Mutating a nanobody against a bacterial DUF1499 domain-containing protein

Target sequence: MNARTFTQLKRTFYGTFSVALALSLVACSGSRPAYLGSPQTALQLCPSSPNCVSSLDNEEESHKITPLPFQTAGTNSAKLSAAIERNPSAEIVVNTESYIYAEYTSDIMGYVDDVEFLIIPSQQRIDVRSASRLGHSDFGVNRQRIEQLRKQLSEN

Starting nanobody (VHH, 126 residues): QVQLVESGGGLVQAGDSLRLSCAASGRTSDIRRMAWFRQAPGKEREFVAAISWLLGTTYYADSVRGRFTISKDNAKNTVNLRMNSLKSEDTAIYYCAARDPYRPGNAFKPGGYNYWGQGTQVTVSS

Computed backbone of the complex, before any changes:
């Protein structure tokens, strides 16, 4: 083959195309940030990119979202984790009484959004941060996700 | 690593029931979700059902909802698919799949799973 990769194309090309597509989706998903994957006691502010929303009080308005409604004491983690798992794109990675971390995989391009929840009984609130792992614009997906969860928690 | 072995496939008549099983071995503590996919000749692999390991949440394709039931046995690291009211369009190779915590993915997509069994044939004759 004049091009050094083309002879592996043919019948394995169809299989190679499938594998290459899967690898491309993994590459677009990016690696989990190093600080995620273990329980946290605080959420980080959003970066400057518009693909992040957070309920932290000191967020700029473009990133700000209302905290999720606190449920009955002692039931928040269970109710929230059940609501999260209703979405087939969601996978809970960390699940404690005060902190939940879930990954959401976009149907478009396989992008991953990292979503953290901090349950604060003393303040009767659930703080949240929903951010795309890669890219710049999320077309409002991170905000829509949290609003959907808010709706589900109210209907419980 | 996780190894998956399916069993329970076979030839049945329309209206019959079958039960598929998938046994997981190896690093089974890494499993976060298990699923069944199926592939008919000339078609793409399609989602059938999944179950989360954490909460036992079940997911079904619309085409099988109400007819198929997925369940798990944590002690045996197995997932079962009870298939009732089988139809000729259910004819396919059924694959067991598992996902660990190191790969994000949607429950409905093959790309959301990193371990796959060899498949078991289900044939439904009219």
């Amino acid at each position: 083959m004049n091009a050094r990769t083309f002879t592996q194309l043919k019948r394995t090309f169809y299989g190679t195309f499938s594998v290459a597509l899967a690898l491309s989706l993994v590459a677009c998903s990016g690696s989990r940030p190093a600080y995620l994957g273990s329980p946290q006691t605080a959420l980080q502010l959003c970066p400057s990119s518009p693909n992040c929303v957070s309920s932290l009080d000191n967020e700029e308005e473009s990133h700000k979202i209302t905290p999720l409604p606190f449920q009955t004491a002692g039931t928040n983690s269970a109710k929230l984790s059940a609501a999260i798992e209703r979405n087939p794109s969601a996978e809970i990675v960390v699940n404690t009484e005060s902190y939940i971390y879930a990954e959401y995989t976009s149907d478009i391009m396989g992008y991953v959004d990292d979503v953290e929840f901090l349950i604060i009984p003393s303040q009767q609130r659930i703080d949240v941060r929903s951010a795309s792992r890669l890219g710049h614009s999320d077309f409002g997906v991170n905000r829509q996700r949290i609003e959907q969860l808010r709706k589900q928690l109210s209907e419980n | 690593q996780v190894q998956l072995v399916e069993s329970g496939g076979g030839l049945v008549q329309a209206g019959d029931s079958l039960r598929l099983s998938c046994a997981a071995s190896g690093r089974t503590s890494d499993i976060r979700r298990m699923a069944w996919f199926r592939q008919a000749p000339g078609k793409e692999r399609e989602f059938v059902a999944a179950i989360s390991w954490l909460l036992g949440t079940t997911y079904y394709a619309d085409s099988v909802r109400g007819r198929f039931t997925i369940s798990k046995d944590n002690a045996k690291n197995t997932v079962n698919l009870r298939m009732n009211s089988l139809k000729s369009e259910d004819t396919a190779i059924y694959y067991c799949a598992a996902r660990d915590p190191y790969r994000p993915g949607n429950a409905f997509k093959p790309g959301g799973y990193n371990y796959w069994g060899q498949g078991t044939q289900v044939t439904v004759s009219s």

Residues are numbered sequentially along each chain, not by an antibody scheme. The site ran from a target helix (S81, A82, E85) through a loop (N87 to S89) into a strand (A90 to I92, N95). Beside these lay strand residues E103, T105, S106 and V112 and loop residues R32 and D107. In the starting design, the nanobody's CDR2 covered the helix and adjacent strand, CDR1 reached E91, and CDR3 spread from E91 across P88 to D107.

All structures and binding outcomes here were computed, and none was measured. Each trial mutated the incumbent, the best design up to that point, and was compared with it.

Trial 1. P101K replaced a CDR3 proline whose backbone hydrogen-bonded to target R32. Predicted affinity was lower, and the starting design remained the incumbent. The backbone bond survived, while binder N106 traded its packing on target S89 for a hydrogen bond there and packing on P88. These contacts did not explain the loss, though proline's rigidity may have helped shape the loop.

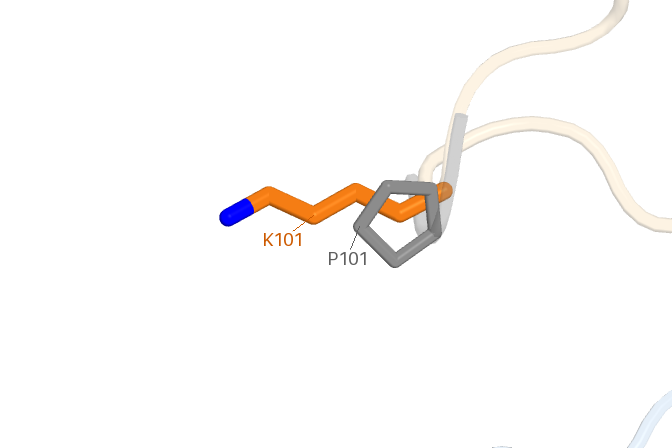
P101K, with no target residue near enough to draw; close-ups show old side chains in gray, new ones in orange and target residues in blue. Only one of the repeated predictions is pictured each time, with dashes for its possible hydrogen bonds; the discussion ignores those that don't recur across predictions.

Trial 2. R32Y/F108H changed the binder's own R32, in CDR1, which only grazed target E91 and V93, and F108, in CDR3, which rested on target P88. The pair lowered predicted affinity and was dropped. The variant could not be placed reliably on the target. Losing a positive charge near E91 or a nonpolar ring over P88 could each have been responsible.

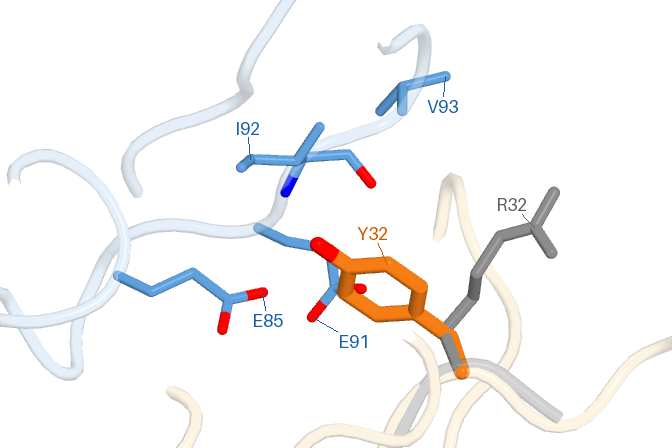
Binder R32Y, overlaid on the earlier design's pose, with target E85, E91, I92 and V93.

Trial 3. F108Y/K109R altered adjacent CDR3 residues, which lay against target P88 and D107 respectively. Predicted affinity was higher, and this variant became the incumbent. Y108 kept an aromatic ring on P88, while R109 packed on D107 and added a hydrogen bond to its backbone. Binder N106 gave up packing on target S89 but gained hydrogen bonds to it and to the T105 backbone. The richer polar network plausibly helped, although neither mutation was tested alone.

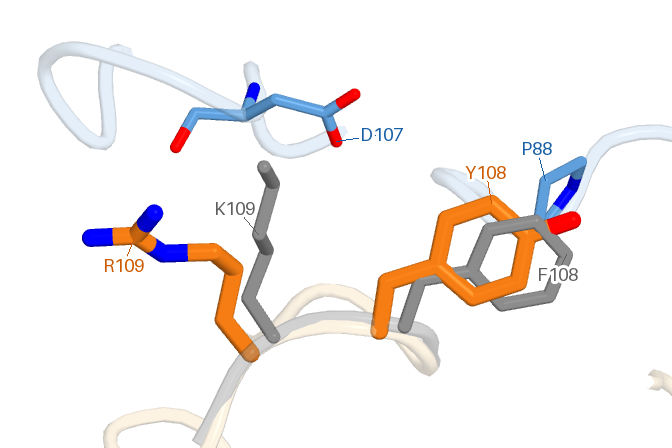
F108Y/K109R with target P88 and D107.

Trial 4. L55K put a charge in place of the CDR2 leucine that sat against S81 and E85 on the target helix. Predicted affinity was far lower, so the leucine stayed. No dependable binding geometry emerged. Although E85 offered an opposite charge, this spot probably depended on leucine's nonpolar shape fitting against the helix.

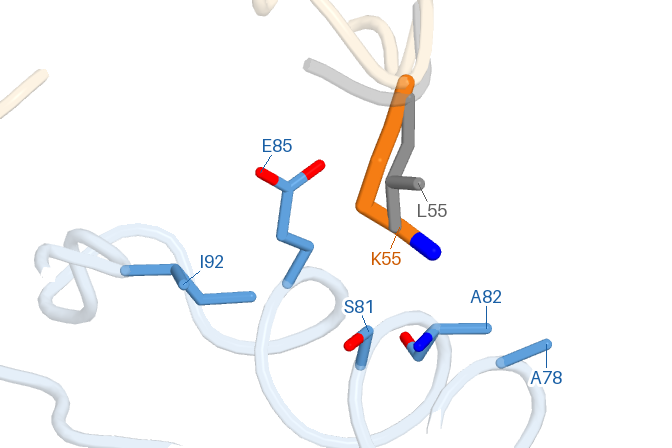
L55K, overlaid on the earlier design's pose, with target A78, S81, A82, E85 and I92.

Trial 5. S52G/N106E removed a CDR2 hydroxyl that bonded to target E85 and changed the CDR3 asparagine that bonded to target S89, D107 and the T105 backbone. The variant was rejected with much lower predicted affinity. Its position on the target was uncertain. Glycine could not replace the hydroxyl, and glutamate may have been repelled by D107, but the two effects could not be separated.

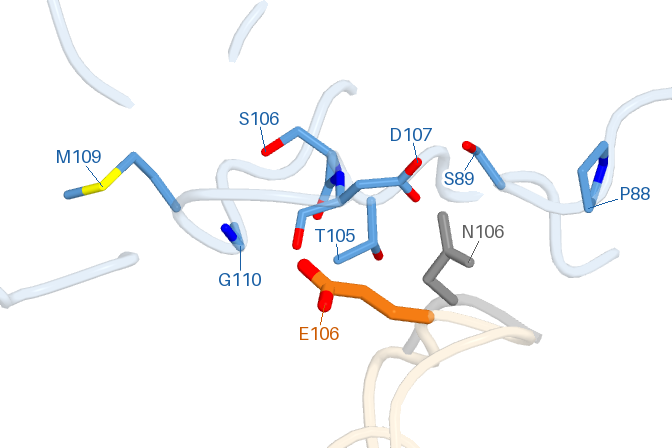
N106E, overlaid on the earlier design's pose, with target residues including S89, T105 and D107.

Trial 6. T57S trimmed a methyl group from the CDR2 threonine that both hydrogen-bonded to and packed against target E85. Predicted affinity came out lower, and threonine was retained. Serine made the same contacts, so they offered no explanation. The methyl may have improved the fit or held the hydroxyl in position.

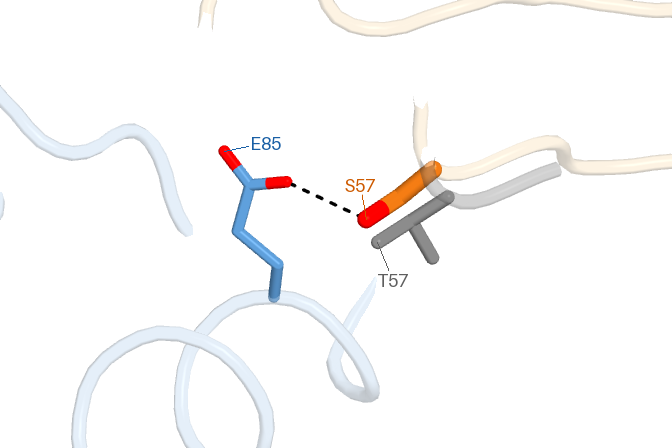
T57S with target E85.

Trial 7. G105N/R109Y changed two CDR3 residues: a glycine whose backbone bonded to target T105, and the arginine that engaged target D107. With predicted affinity far lower, the incumbent stood. The complex could not be modelled with confidence. A side chain at binder position 105 may have crowded the target strand or strained the loop, while tyrosine removed a positive charge beside D107. Either could have sufficed.

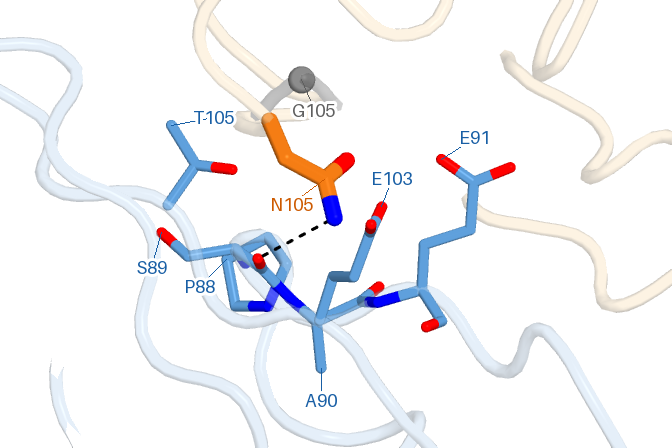
G105N with target residues including P88, S89, E103 and T105.

Trial 8. L55Y/Y59K altered the CDR2 leucine lying on target S81 and E85, along with the tyrosine that bonded to the E85 backbone and leaned on P88. This combination gave far lower predicted affinity and was discarded. It yielded no trustworthy pose. Tyrosine may have been too bulky at position 55, and lysine at 59 lacked the ring that had covered P88, but neither was isolated as the cause.

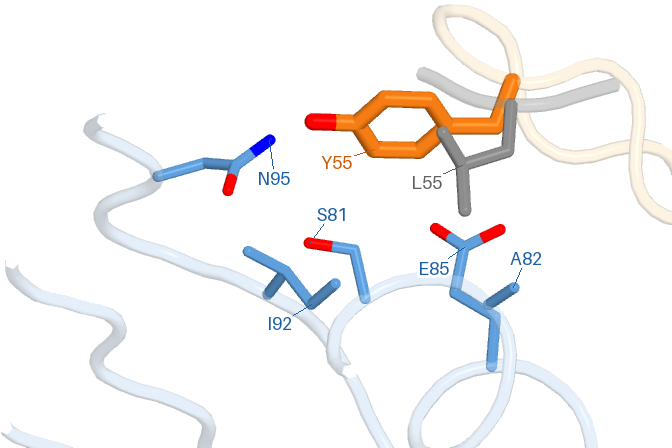
L55Y, overlaid on the earlier design's pose, with target S81, A82, E85, I92 and N95.

Trial 9. P104F substituted an aromatic side chain for the CDR3 proline resting on target V112. Predicted affinity was much lower, and the proline stayed. Phenylalanine reached E103 as well as V112, but binder N106 lost its bond to the target T105 backbone. Proline probably maintained a loop shape that mattered more than the extra packing.

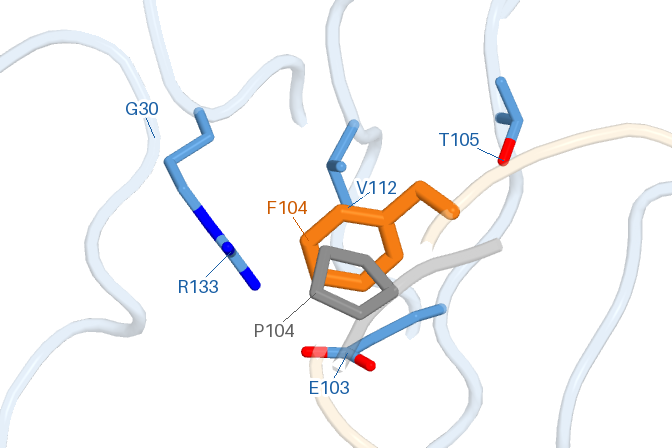
P104F with target G30, E103, T105, V112 and R133.

Trial 10. L55V/R109K shortened the CDR2 leucine on target S81 and E85 and restored the original lysine in place of the arginine bonded to the target D107 backbone. The result was far lower predicted affinity, leaving the incumbent unchanged. V55 still touched the helix and now reached I92, but binder L54 lost its own contact with I92. K109 only brushed D107, and binder N106 no longer bonded to the target T105 backbone. Both patches were disturbed, so the loss could not be assigned to one mutation.

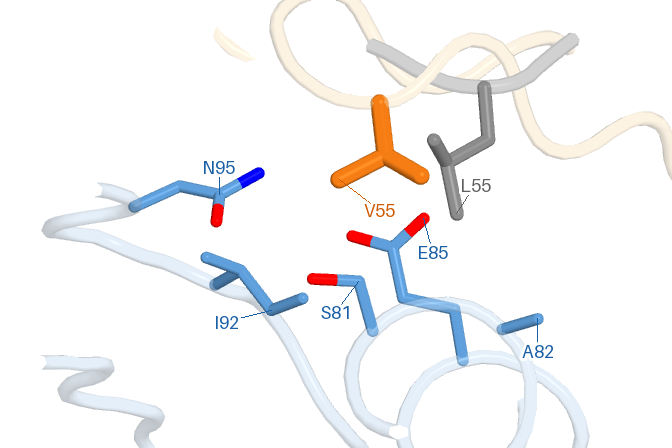
L55V with target S81, A82, E85, I92 and N95.

Trial 11. T57Y exchanged the CDR2 threonine, packed on and bonded to target E85, for a larger residue that also carried a hydroxyl. Predicted affinity was far lower, and the mutation was not kept. No convincing placement on the target was found. Tyrosine's hydroxyl sits much farther from the backbone and probably could not serve the same role. Together with the serine result, this suggested a close fit for threonine.

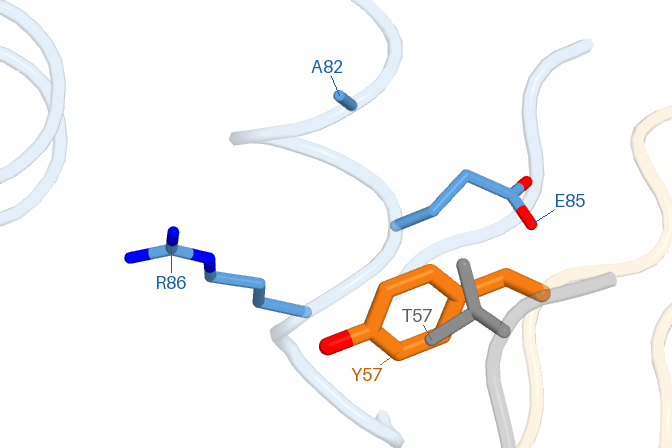
T57Y with target A82, E85 and R86.

Trial 12. N106H replaced the CDR3 asparagine that packed on target D107 and hydrogen-bonded to it, to S89 and to the T105 backbone. The variant had higher predicted affinity and took over as the incumbent. Histidine made none of those hydrogen bonds, instead lying against P88, S89 and D107, and binder R109 now formed a salt bridge with D107. Broader packing and the new charge pair apparently outweighed the lost bonds.

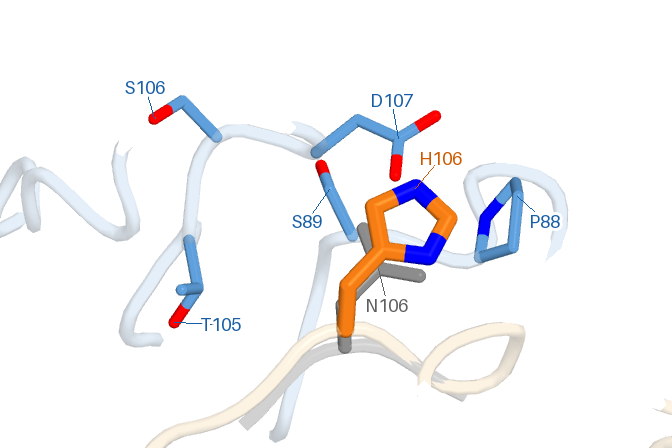
N106H with target P88, S89, T105, S106 and D107.

Trial 13. T57Y/Y59W enlarged two CDR2 residues, the threonine bonded to target E85 and the tyrosine that bonded to the E85 backbone and covered P88. Predicted affinity was much lower, and neither was carried forward. Y57 packed on E85 and R86, W59 stayed on P88 but bonded to the R86 backbone, and binder R32 settled against target E91. Losing the hydrogen bonds to E85 from both positions was the likely cost. Since T57Y had already fared badly alone, tryptophan's own effect remained unclear.

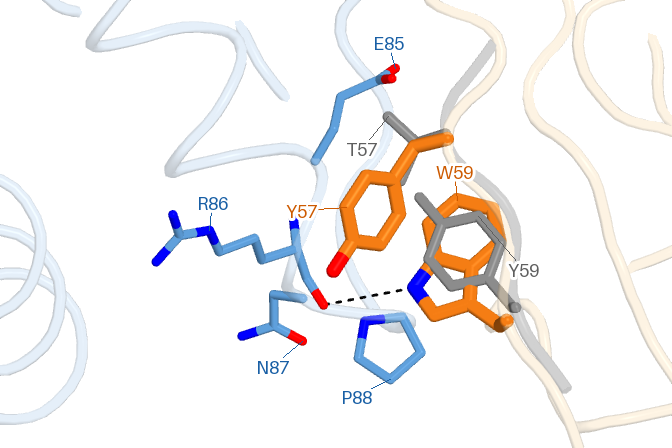
T57Y/Y59W with target E85, R86, N87 and P88.

Trial 14. R33Q neutralized the CDR1 arginine that formed a salt bridge with target E91 and a hydrogen bond to the A90 backbone. It was set aside with far lower predicted affinity. The binding mode was no longer well defined. Glutamine, shorter and uncharged, probably could not supply the reach or charge that arginine brought to this acidic spot.

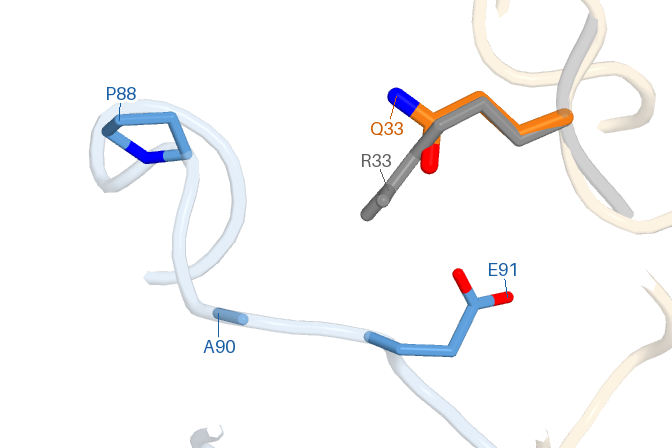
R33Q, overlaid on the earlier design's pose, with target P88, A90 and E91.

Trial 15. L54D introduced an acid in place of the CDR2 leucine lying on target I92 and N95. Predicted affinity was lower, so the incumbent held. Aspartate made no persistent contact with the target. A short, charged side chain was presumably a poor partner for the nonpolar surface of I92.

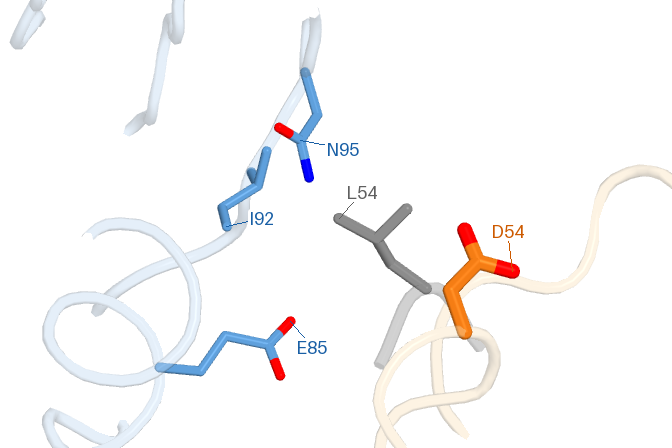
L54D with target E85, I92 and N95.

Trial 16. R99K swapped one base for another at the CDR3 position that packed on target E91 and formed a salt bridge with it. Predicted affinity was higher, making this the new incumbent. Lysine preserved both interactions, while binder R33 lost its salt bridge to E91. The contacts did not account for the gain, though the slimmer lysine may have fitted more easily beside E91.

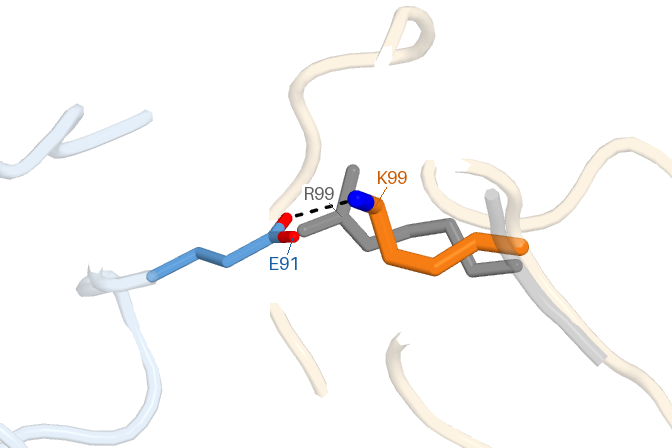
R99K with target E91.

Trial 17. H106V put a small, branched side chain in place of the CDR3 histidine lying on target P88, S89 and D107. Predicted affinity was about the same, and histidine was kept. Valine packed on target S89 and T105. Binder Y108 gained packing and a hydrogen bond with D107, while R109 lost its packing there. These shifts seemed to balance, suggesting that position 106 needed neither a ring nor side-chain hydrogen bonds.

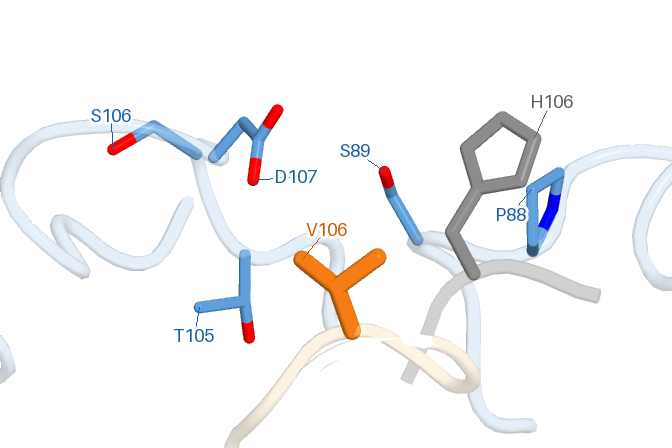
H106V with target P88, S89, T105, S106 and D107.

The best design overall came from trial 16 and carried R99K/N106H/F108Y/K109R, all in CDR3. Its predicted affinity was far higher than that of the starting nanobody, and its interface was modelled with confidence.

Final sequence: QVQLVESGGGLVQAGDSLRLSCAASGRTSDIRRMAWFRQAPGKEREFVAAISWLLGTTYYADSVRGRFTISKDNAKNTVNLRMNSLKSEDTAIYYCAAKDPYRPGHAYRPGGYNYWGQGTQVTVSS

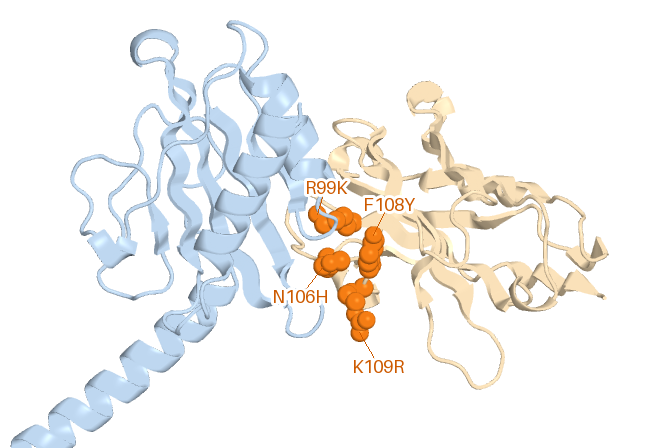
The whole final complex, with the target in pale blue, the binder in pale orange and side chains that differ from the start as orange spheres.

Against this target, the predictions favored a closely fitted CDR2. Binder S52, T57 and Y59 supplied hydroxyls to the side chain and backbone of target E85, with threonine preferred at 57 over both serine and tyrosine. Leucines at 54 and 55 covered target I92, N95 and the helix. Charge at either position was disfavored, and valine or tyrosine at 55 fared poorly in paired mutations.

Target E91 and D107 were best met by positive side chains: lysine at binder position 99 and, on evidence from paired mutations, arginine at 109. R33 also appeared worth keeping, although it was tested only before its salt bridge disappeared. Target P88 lay against binder A107 and the rings of Y59 and Y108. Position 106 favored neutral packing, with histidine and valine comparable, whereas an acid there appeared only in a poorly performing pair.

Finally, the predictions favored preserving P101, P104 and G105, which brought CDR3 against target R32, V112 and T105. The main things to avoid were replacing these loop-shaping residues and adding bulk around E85, even when a larger side chain touched more of the target.